# An antibody Fv against the toxin RelE

The starting design is an antibody Fv whose heavy and light chain loops sit against strand and helix surfaces of the bacterial addiction module toxin RelE. All structures and binding effects described here come from computation, with no experimental measurement behind them.

Target sequence: MVRIFVQTLSYMKLLDEKNITGLQEMIEDIILKNPHAGDVIPGLGGLRKLRVADPNRKKGKRGGLRILYLDVPKRELIYLIYLYGKDESENISNDVKKRIFTLVKAIKGE

Starting design: VH: QVQLQQSGPELVRPGVSVKISCKGSGYNLKEAGIHWVKQSHAESLEWIGVISLFEDFLNYNQKFKDKATMTVDISSSTAYLELARLTSEDSAIYYCARGPIFTALMEYWGQGTLVTVSS VL: DIVMTQTPKFLLVSAGDKVTITCKASQSVNYFLTWYQQKPGQSPKLLIYYAFKRAAGVPDRFTGSGYGTDFTFTISTVQAEDLAVYFCQQTNIITQTFGGGTKVEIK

A model of the two together, with the target as the first chain:
């Protein structure tokens, strides 16, 4: 199975801010092995949340990373939409959710 | 079809500001990321930044954050680049470009705006 | 910032020749590498994205390849209308950077 990973501008900025060597490659490897590894988030158009250990994190599982992505198998694309740390928030804000859902609709519409 | 029409050439004195416009047609500005690129000479392209109302996103190349201000006017479907405190080093062609709604690809480009800072 | 080093700076070729341009990144950019063509007096035009995918309407003679830090752009059989400056660009991180360009002239 072959997929191209498409980074959104928001994801690119968040990834860069984490400044973790090899993080993008690790995320791609996990999703390529199982595109359904992330849990579907209800109400966000099939968006999945992948939980990943922060390779630089020294403390507890609660400090891992969350990647929000959308698999579009018909176009052989995986959209990487958002990234955040567990210690930054337990859940993303409703405002962020609304923007992400609008983005998911645009992706699926075209 | 997508078109980006930029404002005309600017000849300005050092120390003043200039504001370049980029009017779009054939797309909804709220659905696009607008990039700005500086071309100082034929073999020198520099990314200034990107503004997107769709992602509520604004990001500057650090090199330009004290020089450039990017804004948009949704009602006129126009993006703007303002350049402050101009010097001869700011003389260049400035392009606006847009990509697909959610990526960094610069698929459509304006015609460029020549800015000349006279000494 | 990721520095993109593009070689050669200049090529003078005959119609029908193969053109090869290389682009090296100072750190890995995965496959997030784009090629542009800028003809004299024109804006840049997107040719290749994600290292190897041709944009719509781009002829088959234009190809790209590479991964990580080393990338290659090829015009298999150059034509007169291919006279241009060619640029690579990385989009792996938010601050995007371009190569220094390769001017291709046809004798």
């Amino acid at each position: 199975m072959v997929r191209i990973f498409v980074q959104t501008l928001s994801y690119m900025k968040l990834l860069d801010e984490k400044n973790i060597t090899g993080l993008q490659e690790m995320i791609e490897d996990i999703i390529l092995k199982n595109p359904h590894a992330g849990d579907v988030i209800p109400g966000l158009g099939g968006l999945r949340k992948l939980r990943v250990a922060d390779p630089n994190r020294k403390k507890g599982k609660r400090g891992g990373l969350r990647i929000l992505y959308l698999d579009v198998p018909k176009r052989e694309l995986i959209y990487l939409i958002y990234l955040y740390g567990k210690d930054e928030s337990e859940n993303i804000s409703n405002d962020v959710k609304k923007r992400i859902f609008t983005l998911v609709k645009a992706i699926k519409g075209e | 079809q997508v078109q980006l029409q930029q404002s005309g050439p600017e000849l300005v004195r050092p120390g003043v500001s200039v504001k370049i416009s980029c009017k779009g047609s054939g797309y909804n500005l709220k659905e696009a990321g607008i990039h700005w690129v500086k071309q100082s000479h034929a073999e020198s392209l520099e990314w200034i930044g990107v503004i997107s109302l769709f992602e509520d996103f604004l990001n500057y190349n650090q090199k330009f954050k004290d020089k450039a201000t990017m804004t948009v006017d949704i009602s006129s479907s126009t993006a703007y680049l303002e350049l402050a405190r101009l010097t001869s080093e700011d003389s260049a062609i400035y392009y606006c470009a847009r990509g697909p709604i959610f990526t960094a690809l610069m698929e459509y480009w304006g015609q460029g705006t020549l800015v000349t800072v006279s000494s | 910032d990721i520095v993109m080093t593009q070689t050669p700076k200049f090529l003078l070729v005959s119609a029908g020749d193969k053109v090869t341009i290389t682009c090296k990144a100072s750190q890995s950019v995965n496959y997030f590498l784009t090629w542009y063509q800028q003809k004299p007096g024109q804006s840049p035009k997107l040719l290749i994205y994600y290292a190897f995918k041709r944009a719509a309407g781009v002829p088959d003679r234009f190809t790209g390849s590479g991964y990580g830090t080393d990338f290659t752009f090829t015009i298999s059989t150059v034509q007169a209308e291919d006279l241009a400056v060619y640029f690579c660009q990385q989009t792996n991180i938010i601050t995007q950077t371009f190569g220094g360009g390769t001017k291709v002239e046809i004798k």

Binder residues carry the prefix H: or L:, and target residues have none. Numbering runs sequentially along each chain, without an antibody numbering scheme.

The light chain covers the target strand from Ile4 to Gln7 with the aromatic residues L:Tyr31, L:Phe32, L:Tyr50 and L:Phe52, while L:Asn30 hydrogen-bonds to Glu28. The helix that follows the strand meets H:Phe57, H:Ala104 and L:Ile94. Across the site, H:Phe54, H:Asp56 and H:Phe102 lean on the C-terminal helix, between Arg99 and Ile107. Each step is compared with the parent sequence, the best design up to that point.

## Step 1: L:Thr91Trp/L:Ile94Arg

Both mutations fall in CDR-L3, where L:Thr91 only grazes Gln7 and Met12, and L:Ile94 rests against Met12 and Lys13. Predicted binding is reduced, and the pair is dropped.

The tryptophan makes no more contact than the threonine did. The arginine forms a salt bridge with Asp16 but leaves Met12 and Lys13, while H:Glu55 and H:Thr103 pick up packing on Leu9 and Val6. An exposed ion pair may be poor compensation for lost hydrophobic contact, although the bulky tryptophan could equally be responsible.

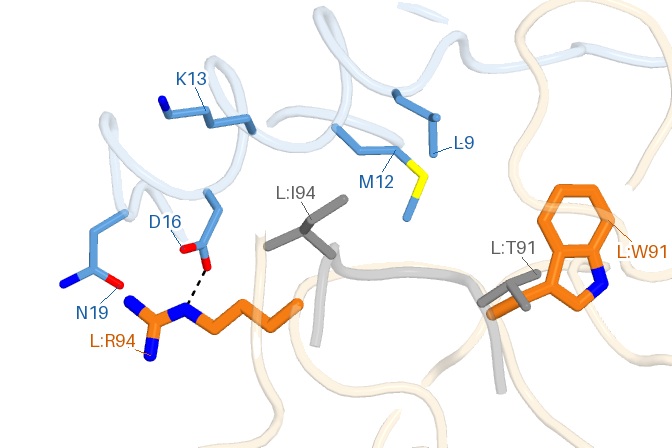
L:Ile94Arg and L:Thr91Trp near Met12, Lys13 and Asp16, with old side chains in gray, new ones in orange and target residues in blue. In every panel, a dashed line is a polar contact in that particular model; the text follows the consensus of the predictions, so the two can differ.

## Step 2: H:Phe102Trp

In CDR-H3, H:Phe102 lies on a largely hydrophobic patch made of Tyr79, Leu103 and Ile107. With tryptophan there, predicted binding is essentially unchanged, so phenylalanine stays.

The indole keeps those partners and reaches Ala106, and the neighboring H:Ile101 and H:Thr103 touch Leu103 and Val6. The patch seems to have room for a larger ring without rewarding it.

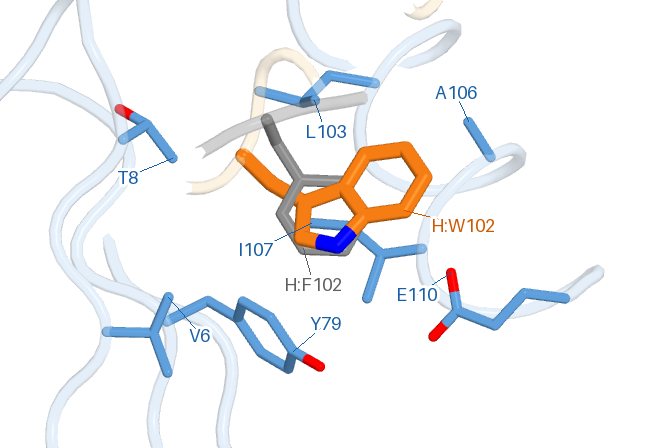
H:Phe102Trp beside Tyr79, Leu103, Ala106 and Ile107.

## Step 3: H:Ala104Gln

The methyl group of H:Ala104, also in CDR-H3, sits against Met12. The glutamine variant comes out level with the parent sequence in the prediction and is not kept.

Glutamine retains Met12, extends to Leu9 and hydrogen-bonds to the backbone of Gln7; H:Glu55 also meets Leu9. Perhaps the cost of ordering and desolvating a flexible amide cancels what it gains.

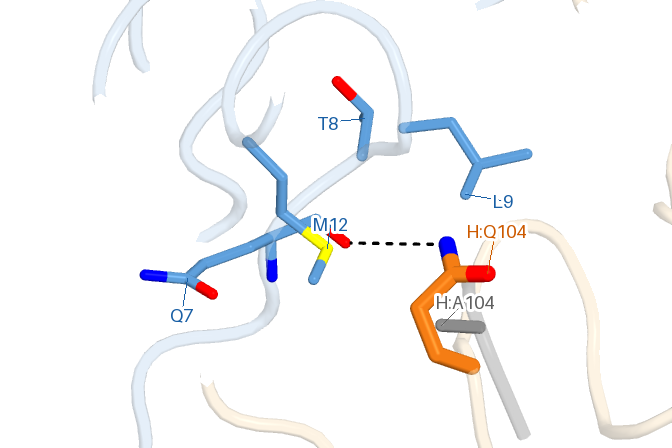
H:Ala104Gln with Gln7, Thr8, Leu9 and Met12.

## Step 4: L:Thr91Ser

This mutation removes a methyl group from L:Thr91, which has only glancing contact with Gln7 and Met12. It makes no appreciable difference to predicted binding, and threonine remains.

Serine is just as distant from both residues, though H:Glu55 again settles on Leu9. The methyl group apparently contributes little.

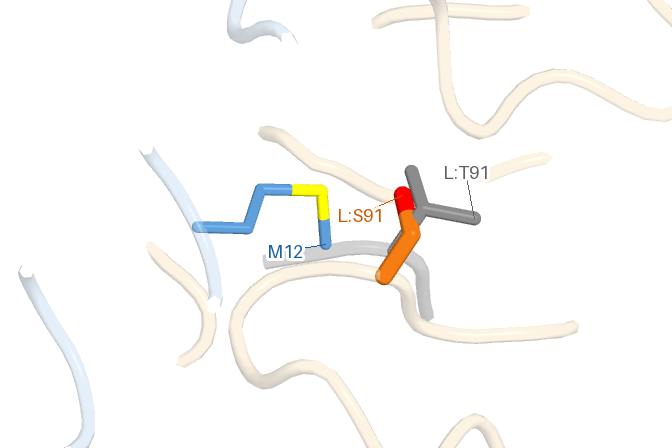
L:Thr91Ser next to Met12.

## Step 5: H:Phe57Ile/L:Ile93Thr

H:Phe57 in CDR-H2 covers Leu9, Ser10 and Lys13, whereas L:Ile93 in CDR-L3 just brushes Met12 and Asp16. The double mutant is predicted to bind more tightly and becomes the parent sequence.

H:Ile57 holds on to Leu9 and Lys13 but gives up Ser10, and L:Thr93 packs against Asp16. Around them, H:Glu55 gains packing on Leu9 and a backbone hydrogen bond to Ser10, and the backbone of L:Ile94 bonds to Asp16. Smaller side chains may let both loops settle closer to this helix, and threonine is a more natural neighbor for a carboxylate. Neither mutation is tested alone, so the credit belongs to the pair.

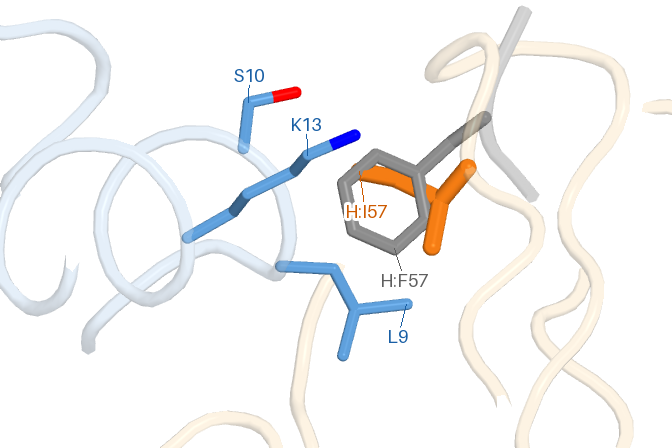
H:Phe57Ile against Leu9, Ser10 and Lys13.

## Step 6: L:Tyr31His

In the current parent sequence, L:Tyr31 of CDR-L1 hydrogen-bonds to the backbone of Phe5. Histidine comes out ahead in the prediction and is carried forward.

The imidazole preserves that bond and also packs on Phe5. Elsewhere, the framework residue L:Tyr67 gains a hydrogen bond to Glu28, and L:Ile94 packs on Lys13. A shorter polar ring probably satisfies the strand backbone while allowing a snugger fit.

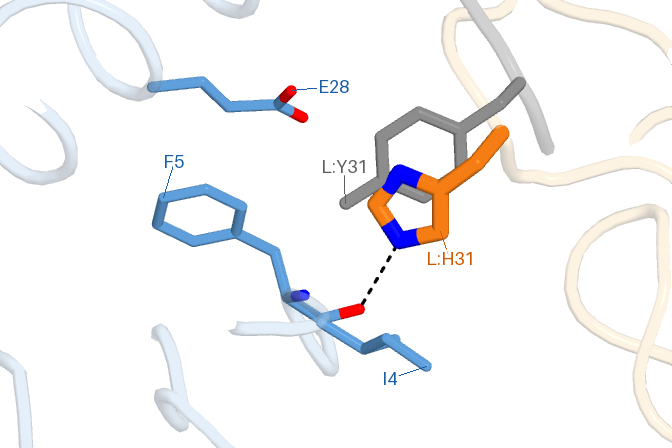
L:Tyr31His with Ile4, Phe5 and Glu28.

## Step 7: L:Asn92Arg

L:Asn92 in CDR-L3 lies near Gln7, Met12 and Gln24 without really engaging them. Predicted binding is improved, and arginine joins the parent sequence.

The new residue hydrogen-bonds to Gln7 through its backbone, as L:Thr91 now does too. H:Asn59 gains a bond to Lys13, and L:Asn30 switches from Glu28 to Glu25. The H:Glu55 backbone bond to Ser10 and the packing of L:Ile94 on Asp16 are lost. Since the arginine makes no salt bridge, the benefit may come from repositioning the loop around Gln7.

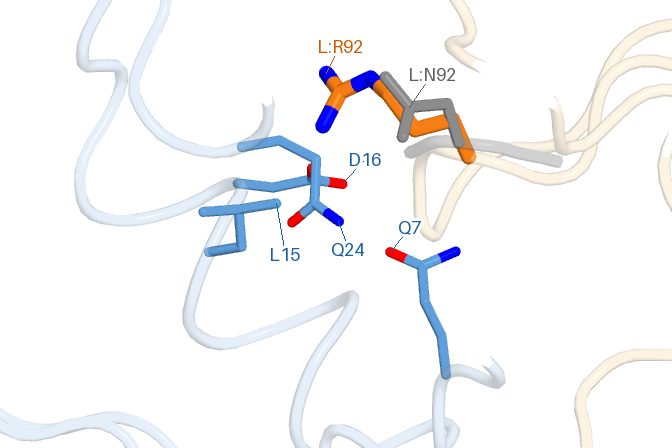
L:Asn92Arg among Gln7, Leu15, Asp16 and Gln24.

## Step 8: H:Phe102Tyr/H:Ala104Leu

H:Phe102 now rests on Leu103 and Ala106, and H:Ala104 still touches Met12. With both replaced, predicted binding is weaker, so the parent sequence stands.

The tyrosine leaves Leu103 and Ala106 for Tyr79 and Glu110, hydrogen-bonding to the latter. Leucine contacts both Leu9 and Met12, but H:Phe54 loses its packing on Arg99. One reading is that the branched leucine shifts CDR-H3 and loosens the hold on the C-terminal helix, though this step cannot separate the two mutations.

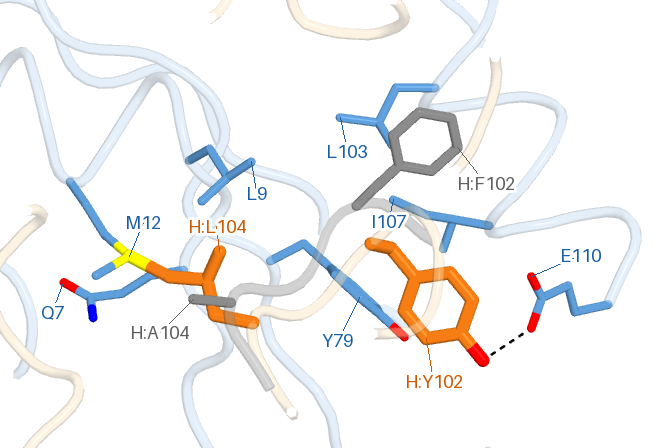
H:Phe102Tyr and H:Ala104Leu with Leu9, Met12, Tyr79, Leu103 and Glu110.

## Step 9: L:Phe32Arg

The ring of L:Phe32 in CDR-L1 lies against Phe5 and Gln7. The arginine variant is predicted to bind more weakly and is set aside.

Arginine packs on Gln7, hydrogen-bonds to it and to the Phe5 backbone, and forms a salt bridge with Glu28. The H:Glu55 backbone bond to Ser10 also returns. However, the ring contact with Phe5 disappears, along with the L:Tyr67 bond to Glu28 and the backbone bonds from L:Thr91 and L:Arg92 to Gln7. The new polar contacts seem mostly to displace existing ones, at the price of aromatic packing.

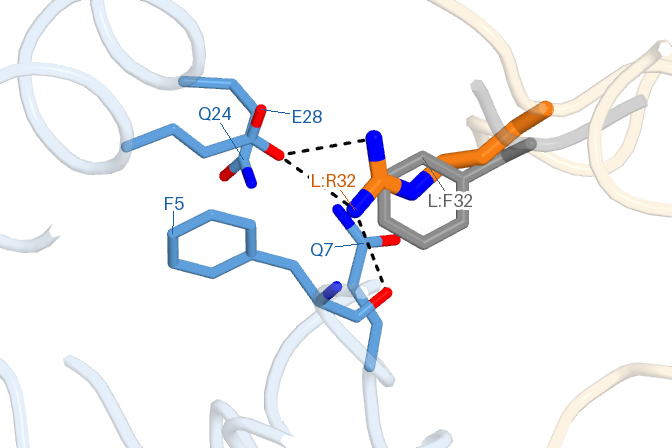
L:Phe32Arg with Phe5, Gln7, Gln24 and Glu28.

## Step 10: L:Lys53Arg/L:Ile94Leu

L:Lys53 in CDR-L2 touches Ile4. L:Ile94 spans Leu9, Met12 and Lys13, with its backbone bonded to Asp16. Predicted binding holds steady after these two substitutions, and neither is adopted.

Arginine meets Ile4 much as lysine did. Leucine keeps Met12, Lys13 and the backbone bond but releases Leu9, and H:Asn59 loses hold of Lys13. Both mutations preserve the side chain's character, which probably explains the tolerance.

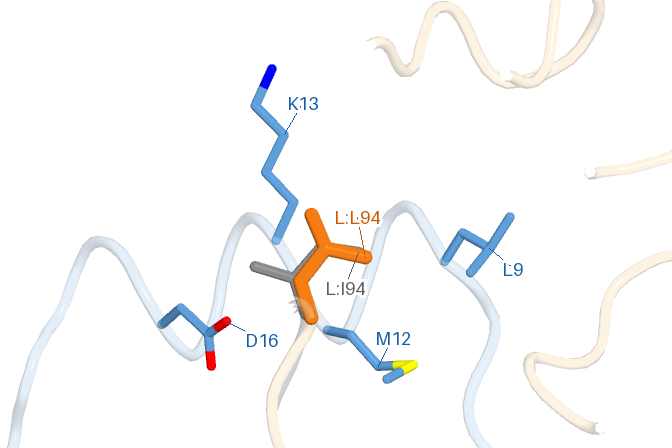
L:Ile94Leu alongside Leu9, Met12, Lys13 and Asp16.

## Step 11: H:Phe102Ile

Here an aliphatic side chain replaces the ring that contacts Leu103 and Ala106. The prediction puts it on a par with the parent sequence, which is retained.

Isoleucine packs on Tyr79, Leu103 and Ile107, while the H:Asn59 hydrogen bond to Lys13 lapses. This patch appears to accept nonpolar bulk whether or not it is aromatic.

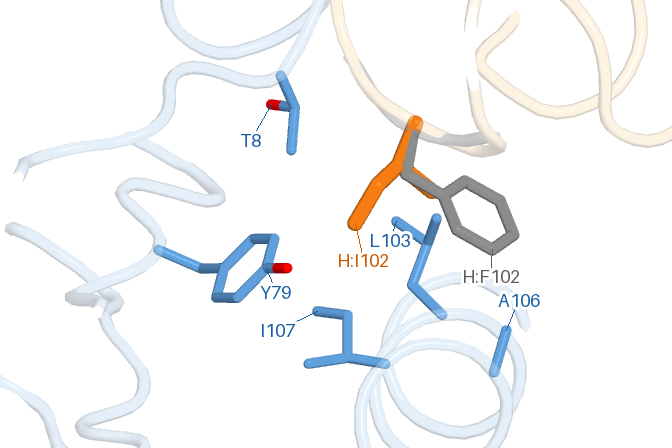
H:Phe102Ile near Tyr79, Leu103, Ala106 and Ile107.

## Step 12: H:Phe102Tyr

Tyrosine is now introduced by itself, adding a hydroxyl to the ring that sits on Leu103 and Ala106. Predicted binding is about the same, and the mutation is not taken up.

The ring contacts Ala106, Ile107 and Glu110, and hydrogen-bonds to Glu110 with no net benefit. The setback in step 8 therefore points to H:Ala104Leu, either alone or in combination with the tyrosine.

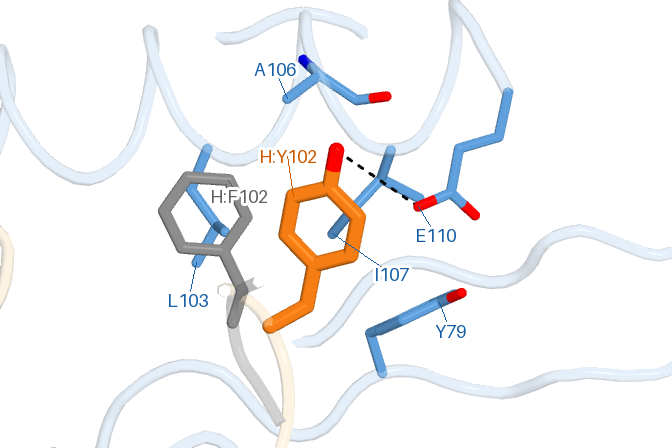
H:Phe102Tyr with Leu103, Ala106, Ile107 and Glu110.

## Step 13: L:Lys53Val

L:Lys53, which packs against Ile4, is exchanged for a short, uncharged residue. This leaves predicted binding unchanged, and lysine stays.

Valine scarcely reaches Ile4, suggesting that neither this contact nor the positive charge matters much.

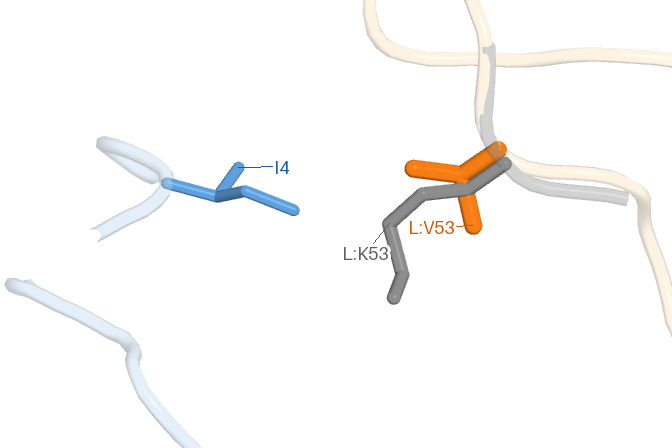
L:Lys53Val beside Ile4.

## Step 14: H:Phe102Tyr/L:Lys53Arg

These mutations revisit H:Phe102, on Leu103 and Ala106, and L:Lys53, on Ile4. Together they come out neither ahead nor behind in the prediction, and the parent sequence is kept.

Tyrosine covers Tyr79, Leu103, Ala106 and Ile107, this time without bonding to Glu110. Arginine keeps Ile4, and L:Ile94 slips off Leu9. Two tolerated mutations show no sign of reinforcing each other.

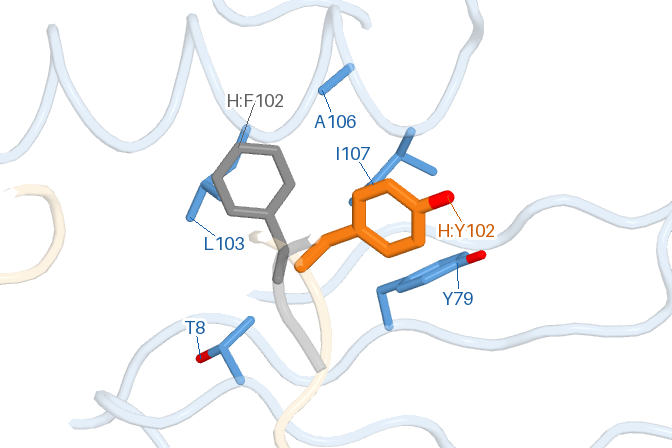
H:Phe102Tyr over Tyr79, Leu103, Ala106 and Ile107.

## Step 15: L:Ile94Leu

Leucine alone replaces the isoleucine that touches Leu9, Met12 and Lys13 and bonds to Asp16 through its backbone. Predicted binding is no different to speak of, so isoleucine remains.

As in step 10, the Leu9 contact and the H:Asn59 interactions with Lys13 go, while the contacts with Met12, Lys13 and Asp16 persist. The lost contacts appear dispensable.

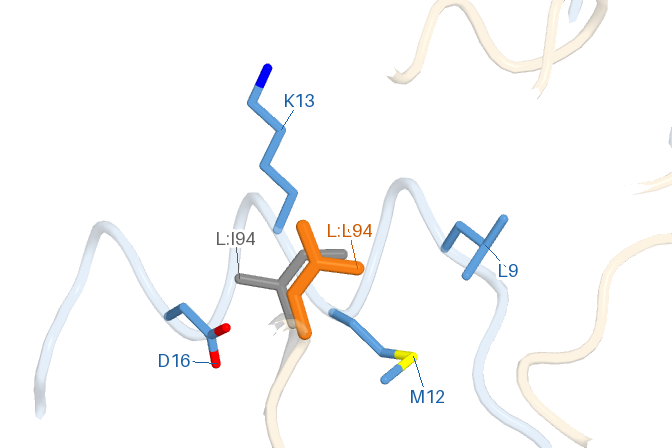
L:Ile94Leu with Leu9, Met12, Lys13 and Asp16.

## The final design

The best design is the one reached in step 7, carrying H:Phe57Ile/L:Tyr31His/L:Asn92Arg/L:Ile93Thr. Its predicted binding is far stronger than that of the starting design, and its interface is modelled with confidence.

Final design: VH: QVQLQQSGPELVRPGVSVKISCKGSGYNLKEAGIHWVKQSHAESLEWIGVISLFEDILNYNQKFKDKATMTVDISSSTAYLELARLTSEDSAIYYCARGPIFTALMEYWGQGTLVTVSS VL: DIVMTQTPKFLLVSAGDKVTITCKASQSVNHFLTWYQQKPGQSPKLLIYYAFKRAAGVPDRFTGSGYGTDFTFTISTVQAEDLAVYFCQQTRTITQTFGGGTKVEIK

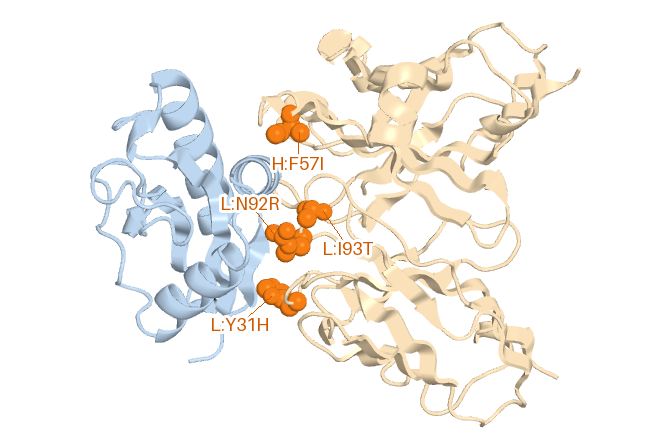
The final complex, with the target in pale blue, the binder in pale orange and side chains that differ from the start as orange spheres.

## What RelE wants from a binder

Along the Ile4 to Gln7 strand, the predictions favor rings combined with well-placed hydrogen bonds. Histidine at L:31 bonds to the Phe5 backbone, phenylalanine at L:32 covers Phe5 and Gln7, and arginine at L:92 accompanies backbone bonds from CDR-L3 to Gln7. L:Tyr50 and L:Phe52 pack on this strand too, though neither is varied.

On the Leu9 to Asp16 helix, they favor modest side chains: isoleucine at H:57 together with threonine at L:93, and isoleucine or leucine at L:94. Alanine suffices at H:104, where glutamine is tolerated. Against the C-terminal helix, phenylalanine, tryptophan, tyrosine and isoleucine serve about equally at H:102, and L:53 is similarly permissive beside Ile4.

The predictions argue against arginine at L:32 and, less conclusively, against leucine at H:104 and the pairing of tryptophan at L:91 with arginine at L:94. Both variants that give up hydrophobic packing and gain a salt bridge come out behind in the prediction, so extra contacts are worth judging by what they displace.